# Editing an antibody Fv against the DnaJ J domain

The target is the J domain of the chaperone protein DnaJ from Jannaschia sp.

Target sequence: DYYEVLGVSKGASADEIKKGFRTKAKELHPDRNADNPEAESQFKEANEAYDVLKDADKKAAYDRFG

Starting Fv, with heavy chain (HC) and light chain (LC) each numbered sequentially: VH: QVQLVQSGAEVKKPGSSVKVSCKASGYTFTNRYMSWVRQAPGQGLEWIGGINPKSGNTNYNAKFQGRVTITVDKSTTTAYMELSSLRSEDTAVYFCARRLWESGPSALDVWGQGTTVTVSS VL: DIQMTQSPSSLSASVGDRVTITCKASQSIKNYLAWYQQKPGKAPKFLIYAAVVLHSGVPDRFSGSGSGTDFTLTISSLQPEDFATYFCQQYYSSPLTFGQGTKLEIK

Folding the sequences together gives this model.
Amino acid sequence: DYYEVLGVSKGASADEIKKGFRTKAKELHPDRNADNPEAESQFKEANEAYDVLKDADKKAAYDRFG
Amino acid sequence: QVQLVQSGAEVKKPGSSVKVSCKASGYTFTNRYMSWVRQAPGQGLEWIGGINPKSGNTNYNAKFQGRVTITVDKSTTTAYMELSSLRSEDTAVYFCARRLWESGPSALDVWGQGTTVTVSS
Amino acid sequence: DIQMTQSPSSLSASVGDRVTITCKASQSIKNYLAWYQQKPGKAPKFLIYAAVVLHSGVPDRFSGSGSGTDFTLTISSLQPEDFATYFCQQYYSSPLTFGQGTKLEIK
């Protein structure tokens, strides 16, 4: 669930989605995750979630089908 | 603190080679790719290539057509970039820069101070 | 190769002004965009990654926005130390490519 990935509610505004992504990206920063081999894949997952949820058309499609 | 310290300025003749060093400290050297970027006088930034210090695998910008060799020495945590068959248009400041992520293309979060290479007759 | 085009090529502004610099990619790069600040004679300084995430230690007057092909760097209240050239860089695919730069001059 892309909303869970970003740590935001399904009712989140565009600004809240952006803030959630920024927070998640900083948590997953490699300097803070030297011993976490999953950090890069988790960051890529966060990028995908943000790419979909920030775009009104992609978000609408995701909310219908995802 | 993370730091990349490069070797000093070079003046070279056309047709020769230059090898620039980049000493890394303050982080686990093998955990991050190292890239090389150059900047000709008054111009923008151009990516040359990079290396995974863990494996030694390299990736080069095709523009440099086999003229560049990037290597590392894990024991001294130093990366090297050698550019051969130098031309006047190779005059530039050469930077090493650490990639933010371990795999794939990524942003460059720490940069060396730069090494000026001047190619003139 | 993905071409990155910045505008304007240069601008002048006063301390306190809001400044906007744009960067356009020749194809979608999603949010795989970074911004750098470079002062004369110095290496580029990393400012923003993922189009919108501020690097640690960068003042919060800097912000980024955009995705796909159109991106913006904004300085909300220009300071004298912000005089520099700014570069965008895509890291969606190899080779890494940079915009040609925007020179910001302070009046």

All structures and binding effects here are computed rather than measured, and may be mistaken.

Candidate 1. The complex with the binder bearing HC W101D is predicted to be looser than with the starting design, our first baseline. HC Trp101, in CDR-H3, lies against target Pro30, Ala39, Glu40 and Phe43. The variant yields no reliable pose, but a small, charged aspartate probably cannot cover this largely nonpolar patch and may repel Glu40.

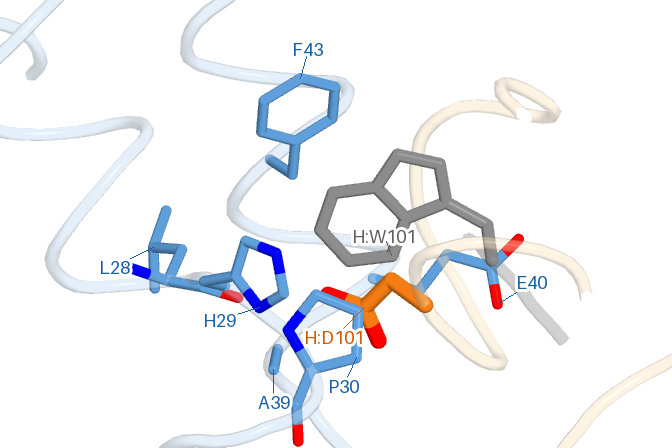
HC W101D is overlaid on the baseline pose, with the old side chain gray, the new one orange, and target residues including Pro30, Glu40 and Phe43 blue. Each close-up shows one of several predicted models, with close polar atoms joined by dashes; the text counts only contacts that most of the models share.

Candidate 2. The HC W101L variant, built from the same baseline, is the weaker predicted binder. Leucine keeps the position hydrophobic, yet this complex cannot be modelled with confidence either. Greasiness alone seems not to replace a broad ring against target Pro30 and Phe43, so tryptophan stays.

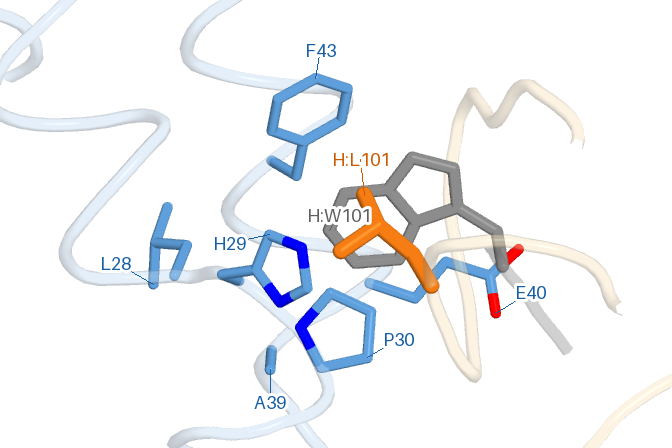
HC W101L is overlaid on the baseline pose near target Pro30, Ala39, Glu40 and Phe43.

Candidate 3. With HC R99G, predicted binding improves greatly. Neither residue at this CDR-H3 position makes a lasting target contact. Nearby, HC Leu100 leaves target His29, while HC Glu102 loses both a backbone hydrogen bond and an unfavorable charge pairing with target Glu40. Glycine may let the loop relax and separate the two acids. This variant becomes the baseline.

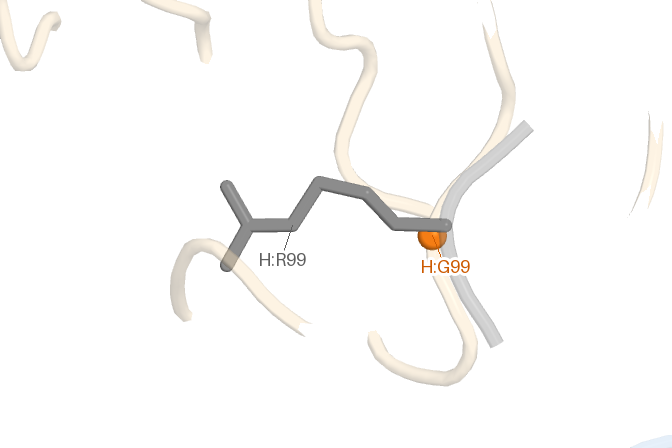
HC R99G is shown with no target residue near enough to draw.

Candidate 4. The edits are HC W101S and LC Y49H, and the computed hold on the target is much looser. In the baseline, HC Trp101 and the framework residue LC Tyr49 both rest on target Phe43, and the tyrosine also meets target His29. Shrinking both may strip that shared packing, but the new pose is uncertain and the two effects cannot be separated. Both edits are dropped.

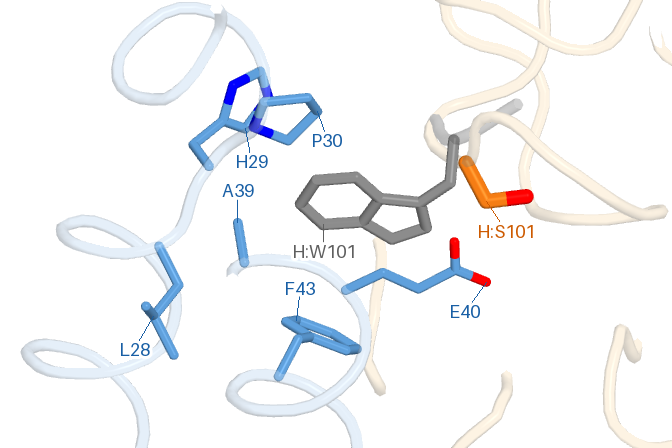
HC W101S is overlaid on the baseline pose near target His29, Pro30 and Phe43.

Candidate 5. For the variant with HC W101Y and LC K30G, predicted affinity stays about level. Tyrosine covers the same four target residues as tryptophan and adds a hydrogen bond to the backbone of target Leu28, suggesting that another large aromatic ring can serve. In CDR-L1, LC Lys30 lies against target Asp51, whereas glycine only grazes target Asp51 and Lys54. The baseline is unchanged.

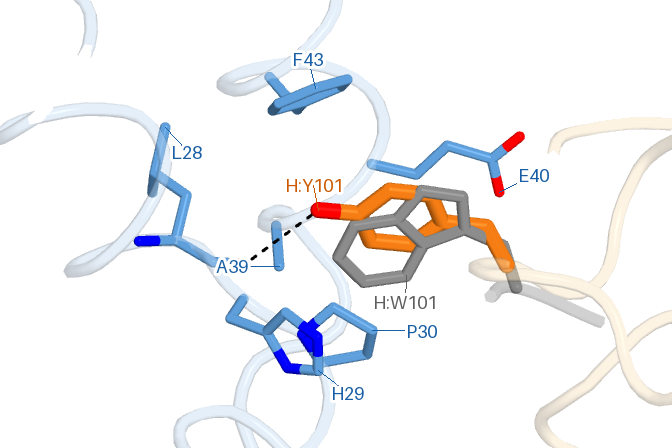
HC W101Y is shown among target Leu28, Pro30, Ala39, Glu40 and Phe43.

Candidate 6. If the binder receives HC G56D, it is expected to bind about as strongly. This CDR-H2 position has no persistent target contact as glycine or aspartate, so the added charge probably has nothing to act on. The edit is not kept.

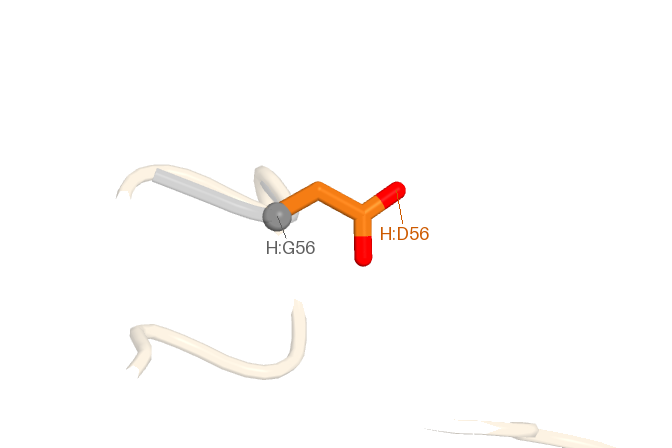
HC G56D is shown with no target residue in drawing range.

Candidate 7. The complex bearing HC R32K is predicted to be far looser than with the baseline. HC Arg32, in CDR-H1, leans on target Pro30 and forms a salt bridge with target Asp31. Lysine preserves the charge but gives no dependable pose. Arginine's reach and flat, multiply hydrogen-bonding guanidinium group seem to matter, and it stays.

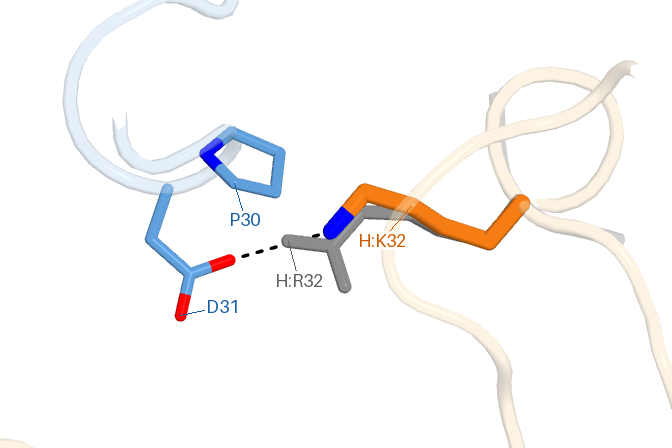
HC R32K is shown beside target Pro30 and Asp31.

Candidate 8. Built from the baseline, the HC L100V variant is the weaker binder in the prediction. HC Leu100, in CDR-H3, presses against target Pro30, while valine, one carbon shorter, hardly reaches it. The lost nonpolar contact probably explains the drop, and leucine is retained.

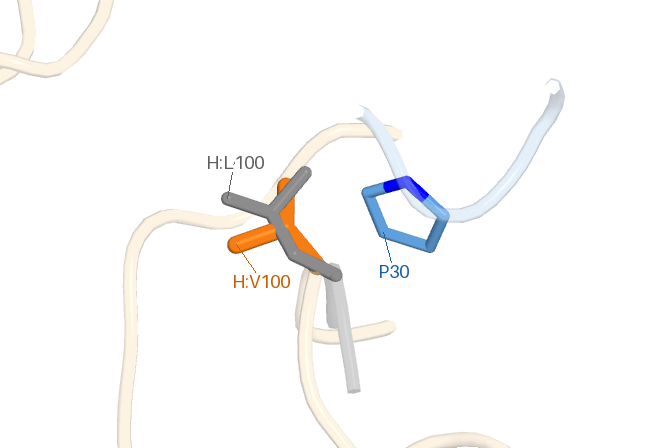
HC L100V is shown beside target Pro30.

Candidate 9. With HC E102S and LC H55N, modelled binding improves. Before and after, HC position 102 in CDR-H3 only brushes target Glu40, and LC position 55 in CDR-L2 only brushes target His29. Removing an acid near Glu40 could ease repulsion, but neither edit is tested alone, so neither can take the credit. Both enter the baseline.

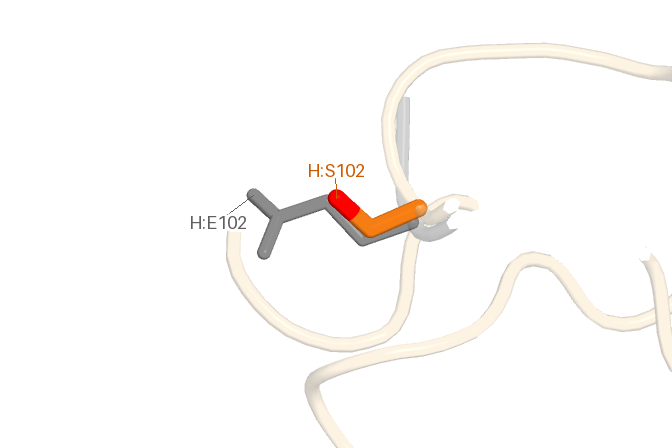
HC E102S is shown with no target residue close enough to include.

Candidate 10. The edit is HC W101Y, now alone, and the predicted hold is neither clearly tighter nor looser. Tyrosine again keeps the ring's contacts and hydrogen-bonds to the backbone of target Leu28, but HC Leu100 loses its packing against target Pro30. The gain and loss may cancel. The baseline keeps tryptophan.

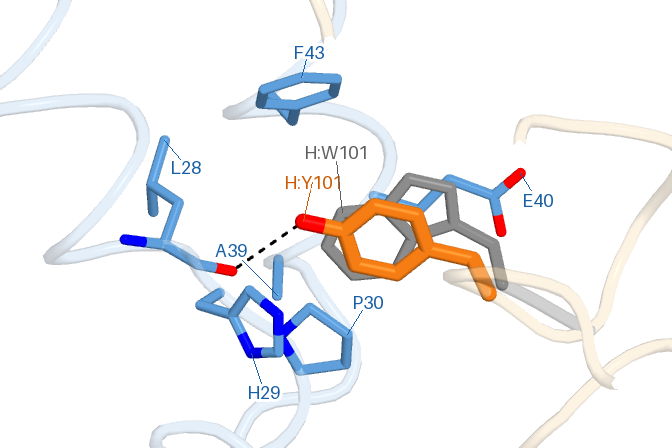
HC W101Y is shown with target Leu28, His29, Pro30 and Phe43.

Candidate 11. For the variant with HC S102Y and LC V52L, computed affinity falls sharply. HC Tyr102, like serine, scarcely meets target Glu40. LC Val52, in CDR-L2, nestles against target Lys18, Phe21 and Arg22, with a backbone hydrogen bond to Arg22. Leucine loses that bond and trades Lys18 for target Tyr50.

LC Asn31 also loses its hydrogen bond to target Asn47, and LC Val53 leaves target Phe21, although LC Tyr49 gains a bond to the backbone of target Ala25. The longer leucine may displace the light chain, but the HC edit could contribute. Neither is kept.

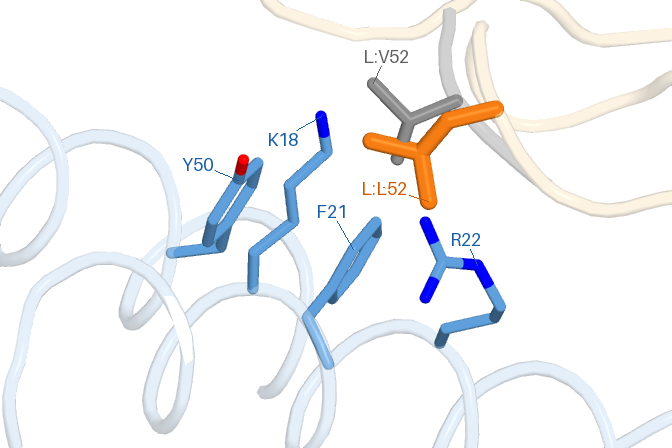
LC V52L is shown among target Lys18, Phe21, Arg22 and Tyr50.

Candidate 12. If the binder receives HC S103I and LC K30R, it is expected to bind much less strongly. HC Ser103, in CDR-H3, hydrogen-bonds to target Glu40, which an isoleucine side chain cannot do. Arginine might also disturb the contact LC Lys30 makes with target Asp51. With two edits and no trustworthy pose, the cause remains open, and the baseline stands.

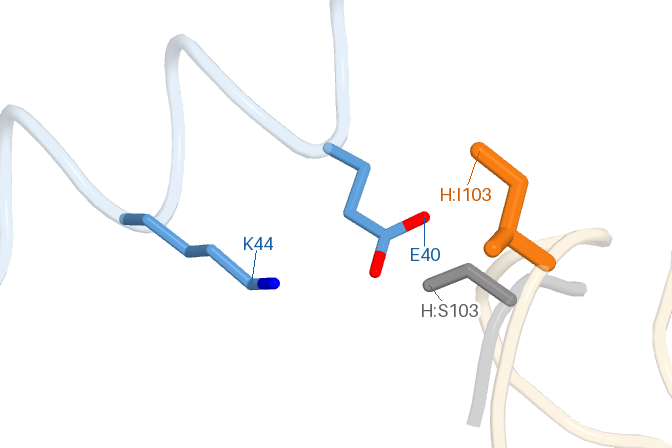
HC S103I is shown near target Glu40 and Lys44.

Candidate 13. The complex bearing LC A51L is predicted to be tighter than with the baseline. LC Ala51, in CDR-L2, makes no stable target contact, and leucine only skims target Lys54. However, LC Asn31 gains hydrogen bonds to target Lys54 and the backbone of target Asn47, plus packing against target Asp51, while LC Ser67 leaves Lys54. The added bulk may settle neighboring CDR-L1 against the target. The edit is carried forward.

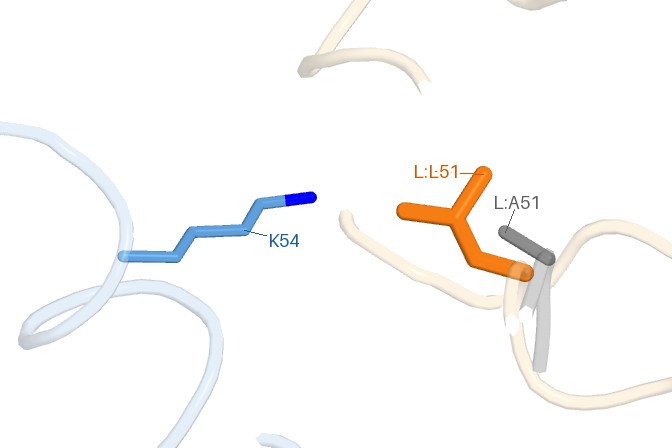
LC A51L is shown beside target Lys54.

Candidate 14. The LC Y32F variant, built from this new baseline, is the weaker predicted binder. Both rings lie against target Asn47 from CDR-L1, so the contacts do not explain the loss. The hydroxyl is the only chemical difference and apparently contributes something. Tyrosine stays.

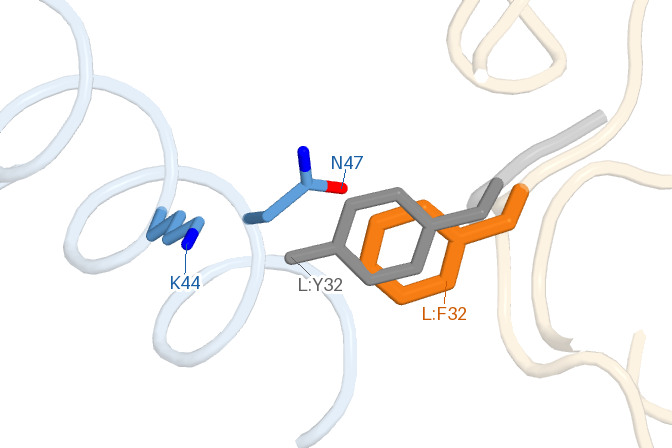
LC Y32F is shown near target Lys44 and Asn47.

Candidate 15. With LC Y91D, computed binding improves. This CDR-L3 position has no consistent target contact in either form, but HC Leu100 regains its packing against target His29. The benefit is plausibly indirect, through a shift in how CDR-H3 sits. The edit joins the baseline.

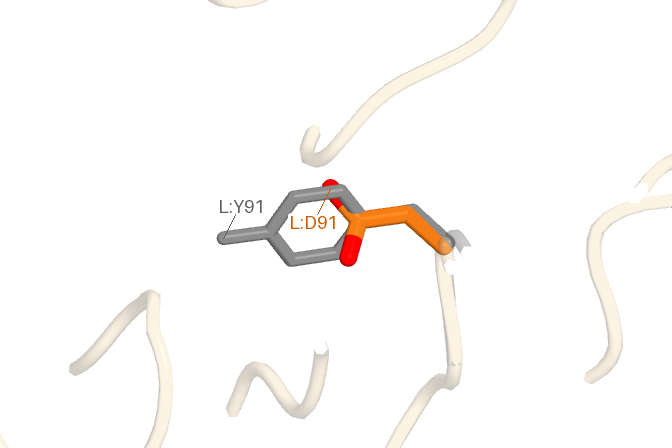
LC Y91D is shown with no target residue near enough to appear.

Candidate 16. The edit is HC S103N, and the predicted hold on the target is about the same. Asparagine hydrogen-bonds to target Glu40 just as serine does, suggesting that either small polar donor fills the role. The baseline keeps serine.

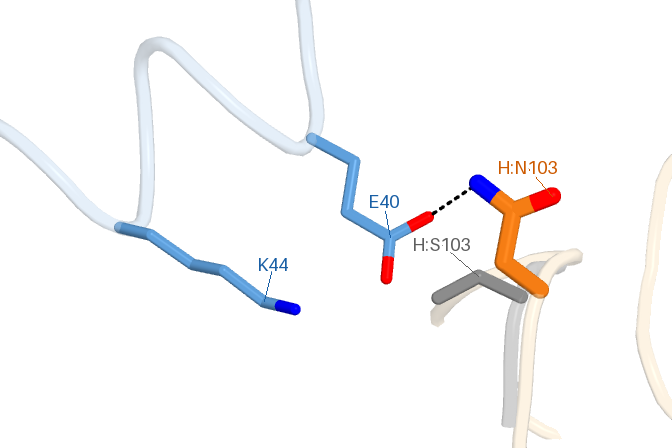
HC S103N is shown near target Glu40 and Lys44.

Candidate 17. For the LC V52Y variant, predicted affinity falls steeply. Tyrosine retains valine's contacts with target Lys18, Phe21, Arg22 and Tyr50, including the backbone hydrogen bond. Two hydrogen bonds disappear elsewhere, from LC Asn31 to the backbone of target Asn47 and from the LC Gly66 backbone to target Lys54. The large ring probably wedges neighboring loops away from the target, and the edit is dropped.

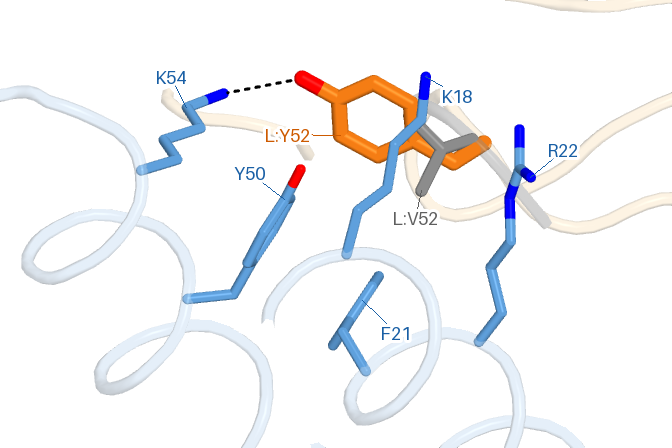
LC V52Y is shown among target Lys18, Phe21, Arg22, Tyr50 and Lys54.

The best design overall is candidate 15, which carries HC R99G and E102S with LC A51L, H55N and Y91D. Its interface is confidently modelled, and it is predicted to bind far better than the starting design.

Final sequence: VH: QVQLVQSGAEVKKPGSSVKVSCKASGYTFTNRYMSWVRQAPGQGLEWIGGINPKSGNTNYNAKFQGRVTITVDKSTTTAYMELSSLRSEDTAVYFCARGLWSSGPSALDVWGQGTTVTVSS VL: DIQMTQSPSSLSASVGDRVTITCKASQSIKNYLAWYQQKPGKAPKFLIYALVVLNSGVPDRFSGSGSGTDFTLTISSLQPEDFATYFCQQDYSSPLTFGQGTKLEIK

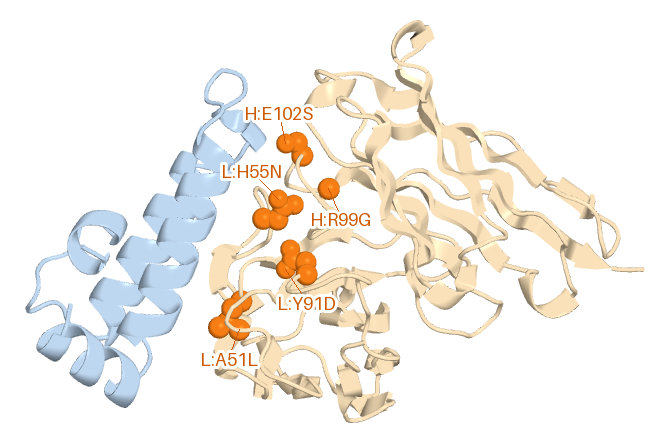
The whole final complex is shown with the target pale blue, the binder pale orange, and side chains that differ from the start as orange spheres.

On the heavy chain, the predictions favor a large aromatic residue, tryptophan or tyrosine, at HC 101 to cover target Pro30, Ala39, Glu40 and Phe43. They favor arginine at HC 32, which joins HC Arg98 in pairing with target Asp31, and leucine at HC 100 to reach target His29 and Pro30. At HC 103, a small donor such as serine or asparagine suits target Glu40.

On the light chain, they favor a compact valine at LC 52, flanked by LC Ala50 and Val53 on the helical surface around target Phe21. LC Asn31 supplies hydrogen bonds to target Asn47 and Lys54, and LC 32 fares better as tyrosine than as phenylalanine.

The predictions argue against small or aliphatic residues at HC 101, lysine at HC 32, a shorter side chain at HC 100 and extra bulk at LC 52. Every predicted gain comes from positions with little or no direct contact: glycine at HC 99, leucine at LC 51, aspartate at LC 91, and HC Ser102 together with LC Asn55. For this target, they favor preserving the main contact residues and adjusting the loop positions around them.